Point mutations in a minibinder modelled against a 4Fe-4S ferredoxin-type protein

The starting design was a 64-residue minibinder that laid two strands and a helix against a 4Fe-4S ferredoxin-type domain-containing protein from Methanomicrobiales. All structures and effects described here were computed, and none comes from a binding measurement.

Target: MKIPEEAIKKALELGADVAGFVPAKKMIGCPSELSAGPQGFSNSKGSFLVLGLYHDPEKPEMDWWEEKSSTPGDRILHRITTEISRWLGEVHGIDAHDIPYQIHDGGIYLKDAAVLAGLGKIGKNNLVIVPGFGPKVRFRALWADLEVPEPGIIKEFLFCEKCSRICHRKCPMDAFPNDSYSRERCLKRIDLDKSLAAETARNTGKGTLVDHCRTCELVCPMGR

Starting design: QRYILKVRKGGKEAIIGFNSPNKRQVVRQRAEMFGLDDPDITFSLYDADSDDDDDDDDDLLDLL

Backbone model:
């Protein structure tokens, strides 16, 4: 078995729900970089292994943000990226390391990475729609000094073109004016979520746990 | 079940790992994304939970 296949098999065995590679050079000039500018980790050498973990609506606590800006789901993914990075170094002599979740902490544009790795396509809710899982997947990545084939197979994603777009209609912030995602409007809900969590923490004496809005992913009919 | 799907065209290759209890529907959805109607695309599916490596491009077509 080739090393990229072994790494993907190991990611699944460790608990990832999806995994795939993208050449690191393909992240240079990706759509998010063109619109928001270069930031985070950049390297034209090697590749990213992108991991996804399904966030089951029946286990909402996996997606609750603690004061340290992490969730239980992110900690699971971080353990997996760390273990694979160590295995690549120790077993194969391949330089590899975990990529932080947040782009401003040295991360990458994870949605673009997932699409370029072939894991899914961006739906009308501005989330990666992953076959079998829908938009309820969170991602993390590792970088490795490992060359991989270019996954440049492109097909139109037709489901959202035929969908009634319940995600737009149910958005509590009307964040899709003119069928286009408004980060500004969505961020107002993100701030409200933090304020409500802070109020709850004061009233209960417990630490702050932020349950951010998931409405546009939870109402999506894909991957139920 | 854990699967590895390879999608190949013109020297390009996507290698995708995923979990699925229903591989038929997930394969169909991925085929829609990658275009099984393109005669230059080949697919192979490997069961990563098995030591048996008898994957076959026709298995994907049978699942559609």

The binder's second strand formed backbone hydrogen bonds with target Asp17, Ala19 and Glu150. Its first strand lay along the target helix bearing Glu5, Ile8 and Leu12, while its helix rested against target loops around Pro131 and Ile153. Each mutant was compared with its parent, the best design up to that point.

The mutation p.Asn19Arg replaced a second-strand residue that made a backbone hydrogen bond and a further hydrogen bond to target Asp17. Predicted binding was essentially unchanged, and the parent was kept. Arginine preserved the backbone bond and formed a salt bridge with Asp17, so one polar contact probably just stood in for another.

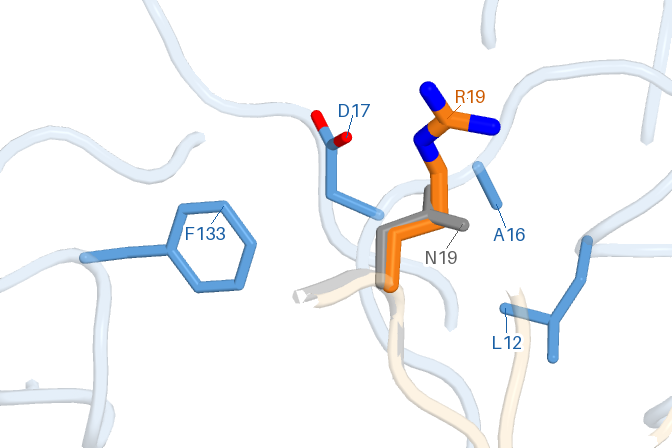
The p.Asn19Arg site near target Leu12, Ala16, Asp17 and Phe133, with the old side chain in gray, the new one in orange and target residues in blue. The close-ups each come from a single predicted structure, whose polar contacts are dashed; the text goes by what most predictions agree on, which may be fewer bonds.

In the first strand, p.Tyr3Phe removed the hydroxyl from a residue that only grazed target Leu12. The modelled interaction stayed about the same, and the mutation was not retained. Phenylalanine was equally peripheral, suggesting that the hydroxyl contributed little.

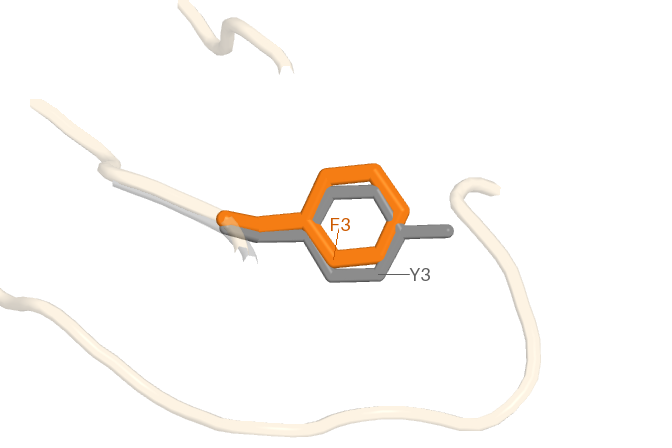
The p.Tyr3Phe site, with no target residue near enough to be drawn.

The neighbouring Ile4, which rested against target Ile8, was shortened by p.Ile4Ala. This was predicted to diminish binding, and isoleucine stayed. Alanine made no lasting contact with the target. Elsewhere, binder Glu13 lost its backbone bond to target Glu150 and binder Asn19 lost a hydrogen bond to target Asp17, although new contacts appeared, including one from binder Gln29 to target Met222. A methyl group was probably too short to cover Ile8, allowing the binder to shift.

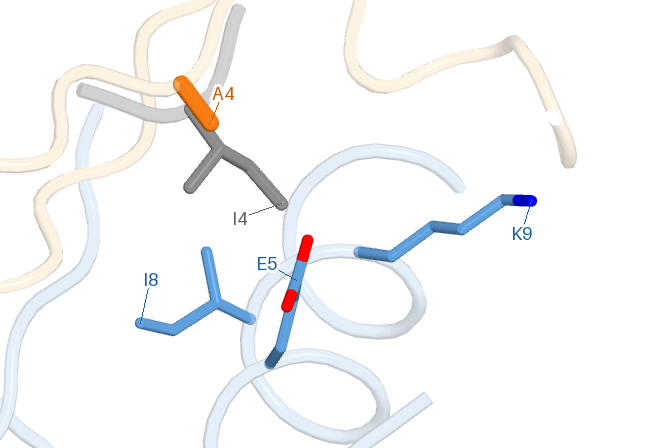
The p.Ile4Ala site with target Glu5, Ile8 and Lys9.

The helix mutation p.Met33Leu altered a residue that touched target Gly120 and Pro131 and shared a backbone hydrogen bond with target Lys155. It had no appreciable effect on predicted binding and was set aside. Leucine kept the Pro131 contact and the backbone bond but no longer reached Gly120. Binder Lys12 gained a salt bridge to target Glu150, while binder Asp37 lost one to Lys155. Either hydrophobic side chain seemed adequate here.

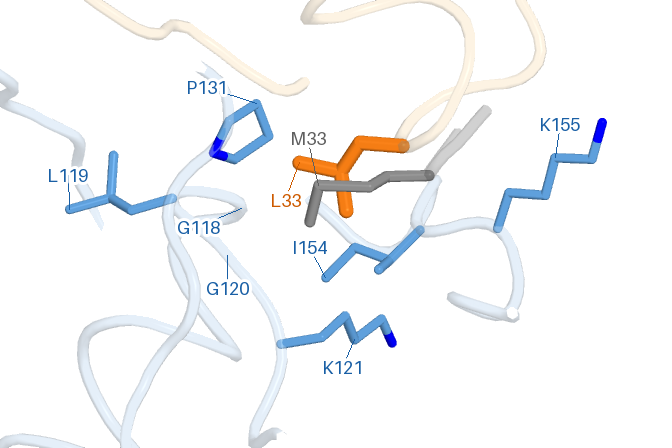
The p.Met33Leu site with target Gly118 to Lys121, Pro131, Ile154 and Lys155.

With p.Gly17Lys, a long, charged side chain was added where the second strand paired with the backbone of target Ala19. The modelled interaction became much weaker, and glycine was retained. The mutant could not be placed reliably on the target, so its contacts were unknown. Lysine plausibly had no room between the paired strands and the adjacent target helix.

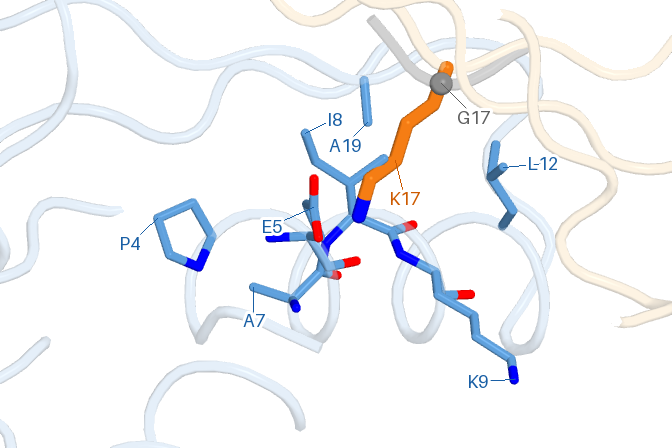
The p.Gly17Lys mutant overlaid on the parent's pose, near target Glu5, Ile8, Leu12 and Ala19.

Val26, a helix residue lying against target Pro131, was the site of p.Val26Lys. This mutation was predicted to diminish binding greatly and was discarded. Again, no dependable binding arrangement emerged. Exchanging a compact nonpolar group for a charged one may have disturbed the fit against the proline or the binder's own fold.

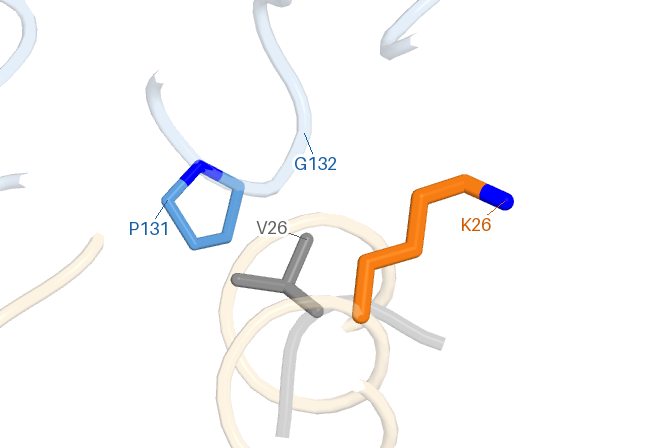
The p.Val26Lys mutant overlaid on the parent's pose, near target Pro131 and Gly132.

Further along the helix, p.Glu32Tyr replaced a residue in marginal contact with target Lys155. Predicted binding hardly moved, so the parent remained. Tyrosine merely brushed target Phe157, while binder Lys12 formed a salt bridge with target Glu150 and binder Met33 reached target Gly118. The ring apparently lay too far out to bury much surface.

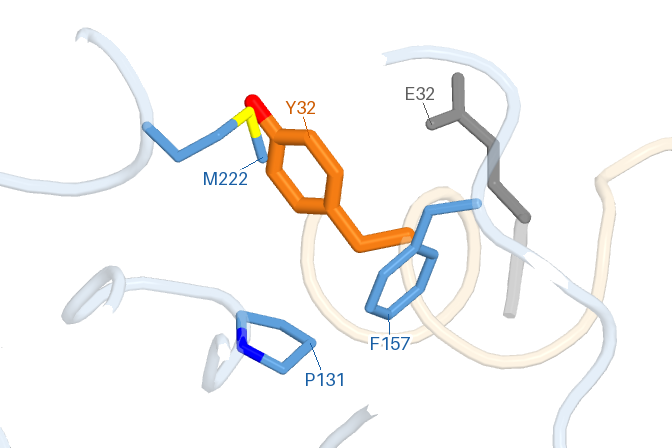
The p.Glu32Tyr site with target Pro131, Phe157 and Met222.

The mutation p.Phe34Arg exchanged a helix residue whose ring leaned on target Ile153. A large weakening of the modelled interaction followed, and phenylalanine was kept. Arginine hydrogen-bonded to the Ile153 backbone, but the nonpolar contact was gone. Binder Lys9 came close to the like-charged target Lys155, and binder Ile4 left target Ile8. The new hydrogen bond probably could not repay the cost of putting a long, charged side chain in a ring's place.

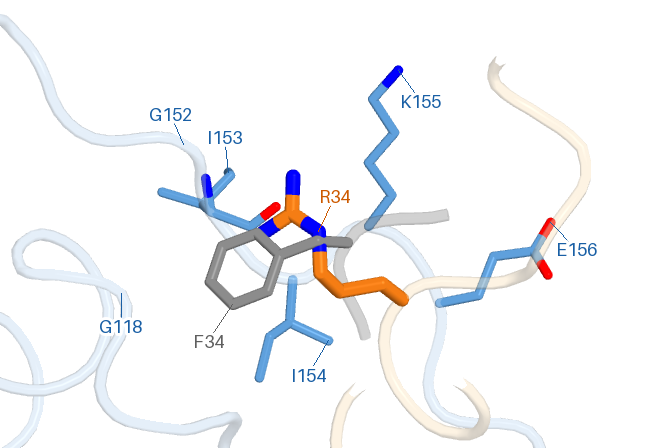
The p.Phe34Arg site with target Gly118 and Gly152 to Glu156.

In p.Glu32Gln, the charge was removed from the glutamate that skimmed target Lys155. The modelled interaction was neither clearly stronger nor weaker, and the mutation was dropped. Glutamine stayed just as loosely associated with Lys155, and binder Ile15 lost contact with target Glu5. Any attraction between the glutamate and the lysine seemed to matter little.

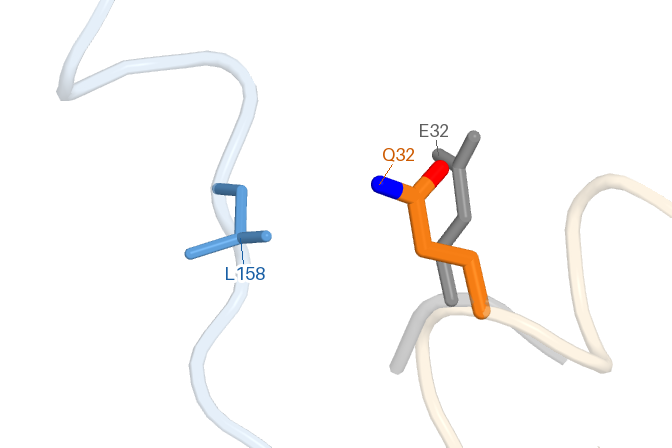
The p.Glu32Gln site with target Leu158.

The mutation p.Gln29Tyr changed a helix residue that touched target Pro131 and hydrogen-bonded to the backbone of target Gly132. Binding was predicted to remain similar, and glutamine stayed. Tyrosine bonded to the backbone of target Gly118 instead and contacted Leu119 as well as Pro131, but binder Arg30 lost its own contact with Pro131. These gains and losses may have cancelled.

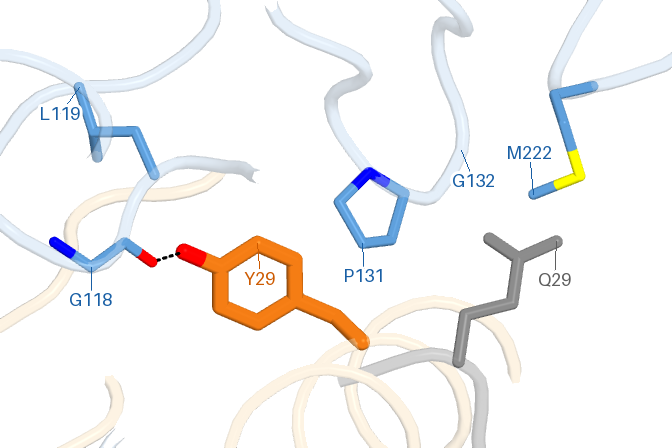
The p.Gln29Tyr site with target Gly118, Leu119, Pro131, Gly132 and Met222.

In the second strand, p.Lys12Tyr replaced a lysine that ran alongside target Glu150 and Gly152. The mutation was predicted to boost binding, and this mutant became the parent. Tyrosine kept both contacts and added target Pro151, although the salt bridge between binder Asp37 and target Lys155 disappeared. A flat ring probably covered the exposed proline and glycine of this loop better than a flexible lysine did.

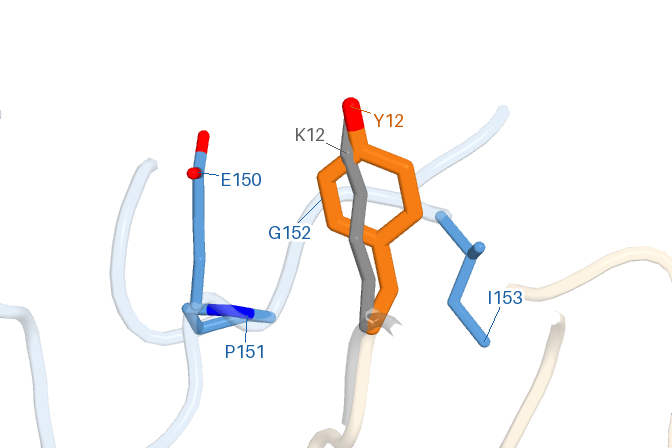
The p.Lys12Tyr site with target Glu150, Pro151, Gly152 and Ile153.

On the new parent, p.Ile15Leu reshaped a second-strand side chain that touched target Ile8. Predicted binding was comparable, and isoleucine was retained. Leucine contacted target Glu5 instead, suggesting that this position could accommodate either isomer against the target helix.

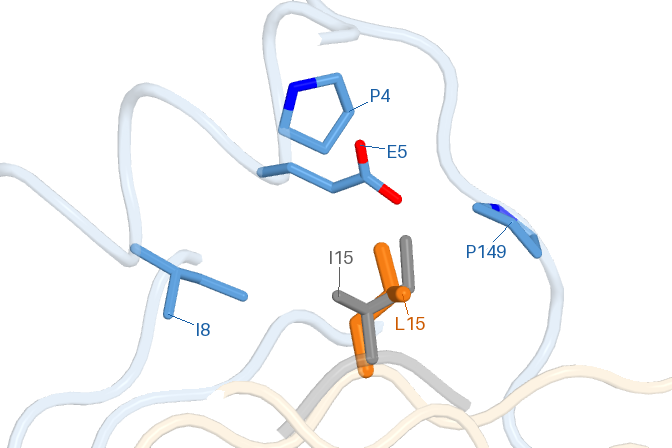
The p.Ile15Leu site with target Pro4, Glu5, Ile8 and Pro149.

The mutation p.Val7Phe enlarged a first-strand residue that had touched target Ile153 in the starting design but had no persistent target contact in the current parent. The modelled interaction got far weaker, and the mutant was abandoned. Phenylalanine found no stable partner either, while binder Ile15 and Met33 gained contacts with target Pro149 and Phe157, respectively. The contacts did not explain the loss; the bulky ring may have strained the binder's own packing.

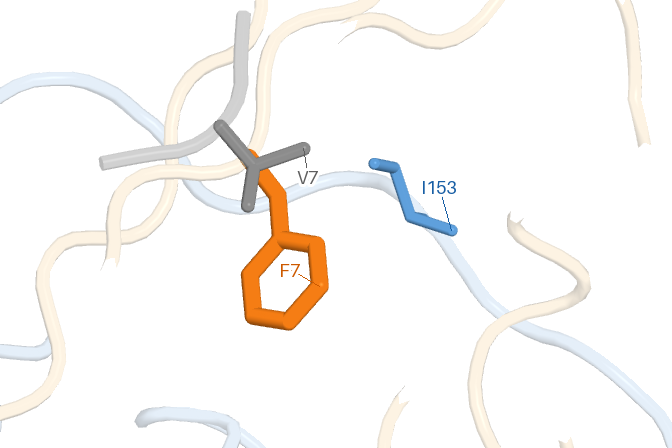
The p.Val7Phe site with target Ile153.

In the helix, p.Arg30Phe replaced an arginine that lay against target Pro131. The modelled interaction got stronger, and the mutation was carried forward alongside p.Lys12Tyr. Phenylalanine contacted both Pro131 and target Leu119. Binder Ile4 and Ile15 also picked up target Glu5 and Pro149, respectively, while binder Asn19 lost a hydrogen bond to target Asp17. The leucine and proline offered a nonpolar patch that probably suited an aromatic ring better than a charged group.

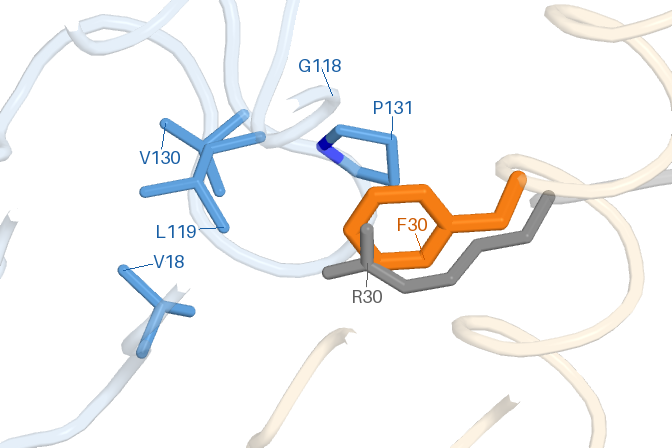
The p.Arg30Phe site with target Val18, Gly118, Leu119, Val130 and Pro131.

The mutation p.Glu32Gln was then tested on the p.Lys12Tyr/p.Arg30Phe parent, in which Glu32 had no sustained contact with the target. Predicted binding showed no real change, and glutamate stayed. Glutamine likewise remained clear of the target, consistent with a position outside the working interface.

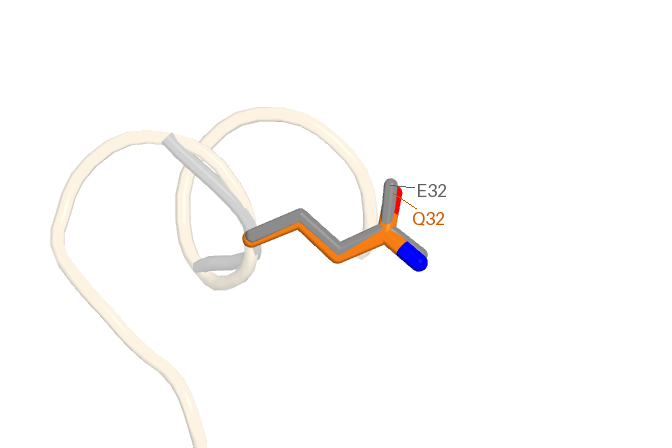
The p.Glu32Gln site, with no target residue within drawing range.

In this parent, binder Phe34 sat against target Gly118 and Ile154, and p.Phe34His gave it a smaller, more polar ring. The modelled interaction held roughly steady, and the parent was kept. Histidine preserved both contacts and added a hydrogen bond to the Gly118 backbone, while binder Met33 reached target Phe157. Taken with the arginine mutant, albeit on a different parent, this suggested that the site tolerated some polarity in a flat ring but not a long, charged chain.

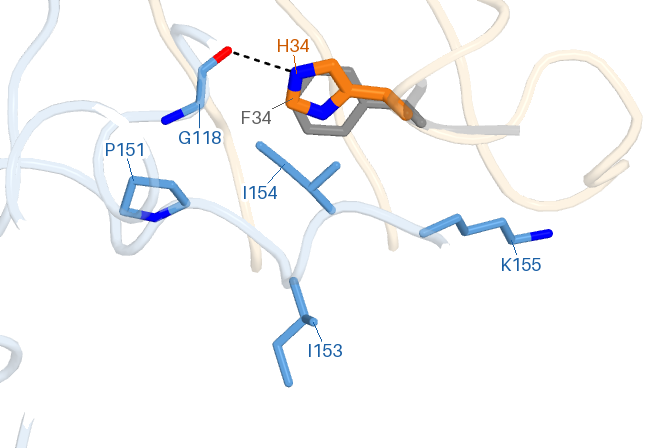
The p.Phe34His site with target Gly118, Pro151, Ile153, Ile154 and Lys155.

The mutation p.Ala31Met lengthened a helix residue that did not consistently touch the target. It left predicted binding about where it was and was not adopted. Methionine did not engage the target either, and a few contacts elsewhere lapsed, including that of binder Tyr12 with target Pro151. The extra bulk presumably pointed away from the interface.

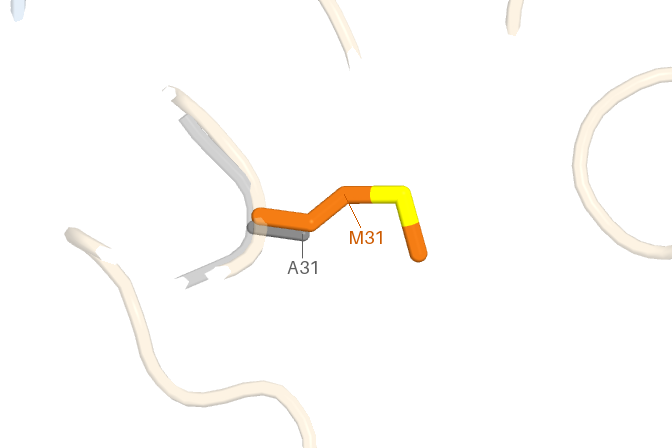
The p.Ala31Met site, with no target residue close enough to appear.

The best design overall was p.Lys12Tyr/p.Arg30Phe. It was predicted to bind far more strongly than the starting design, and its interface was modelled with confidence.

Final design: QRYILKVRKGGYEAIIGFNSPNKRQVVRQFAEMFGLDDPDITFSLYDADSDDDDDDDDDLLDLL

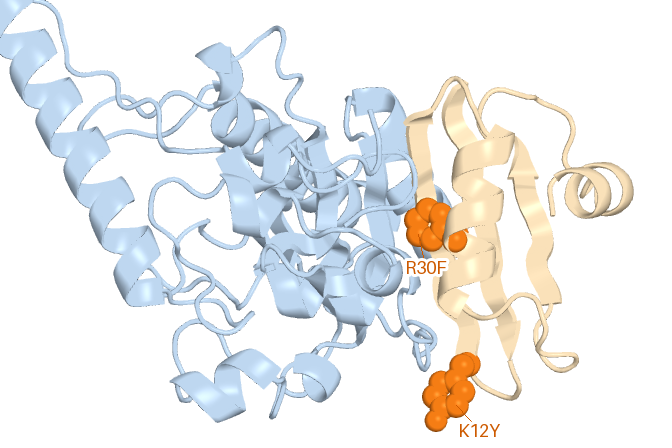
The whole final complex, with the target in pale blue, the binder in pale orange and the side chains of p.Lys12Tyr/p.Arg30Phe as orange spheres.

Overall, the predictions favored a backbone-paired strand flanked by nonpolar packing. Binder Glu13, Gly17 and Asn19 supplied backbone bonds to target Glu150, Ala19 and Asp17, and binder Met33 supplied another to target Lys155. The gains came from aromatic rings at binder position 12, over target Glu150 to Gly152, and at position 30, against target Leu119 and Pro131. The models also favored isoleucine over alanine at binder position 4, facing target Ile8, and a ring at position 34, near target Gly118 and Ile154. They accepted isoleucine or leucine at position 15, methionine or leucine at 33, and glutamine or tyrosine at 29.

The predictions argued against lysine in place of binder Gly17 or Val26, arginine at position 34 and a bulky ring in place of Val7. They offered no advantage for a salt bridge from position 19 or for the changes tried at the peripheral positions 3, 31 and 32. In these models, the target responded best to aromatic side chains laid over its proline-containing loops, with the strand pairing left unobstructed.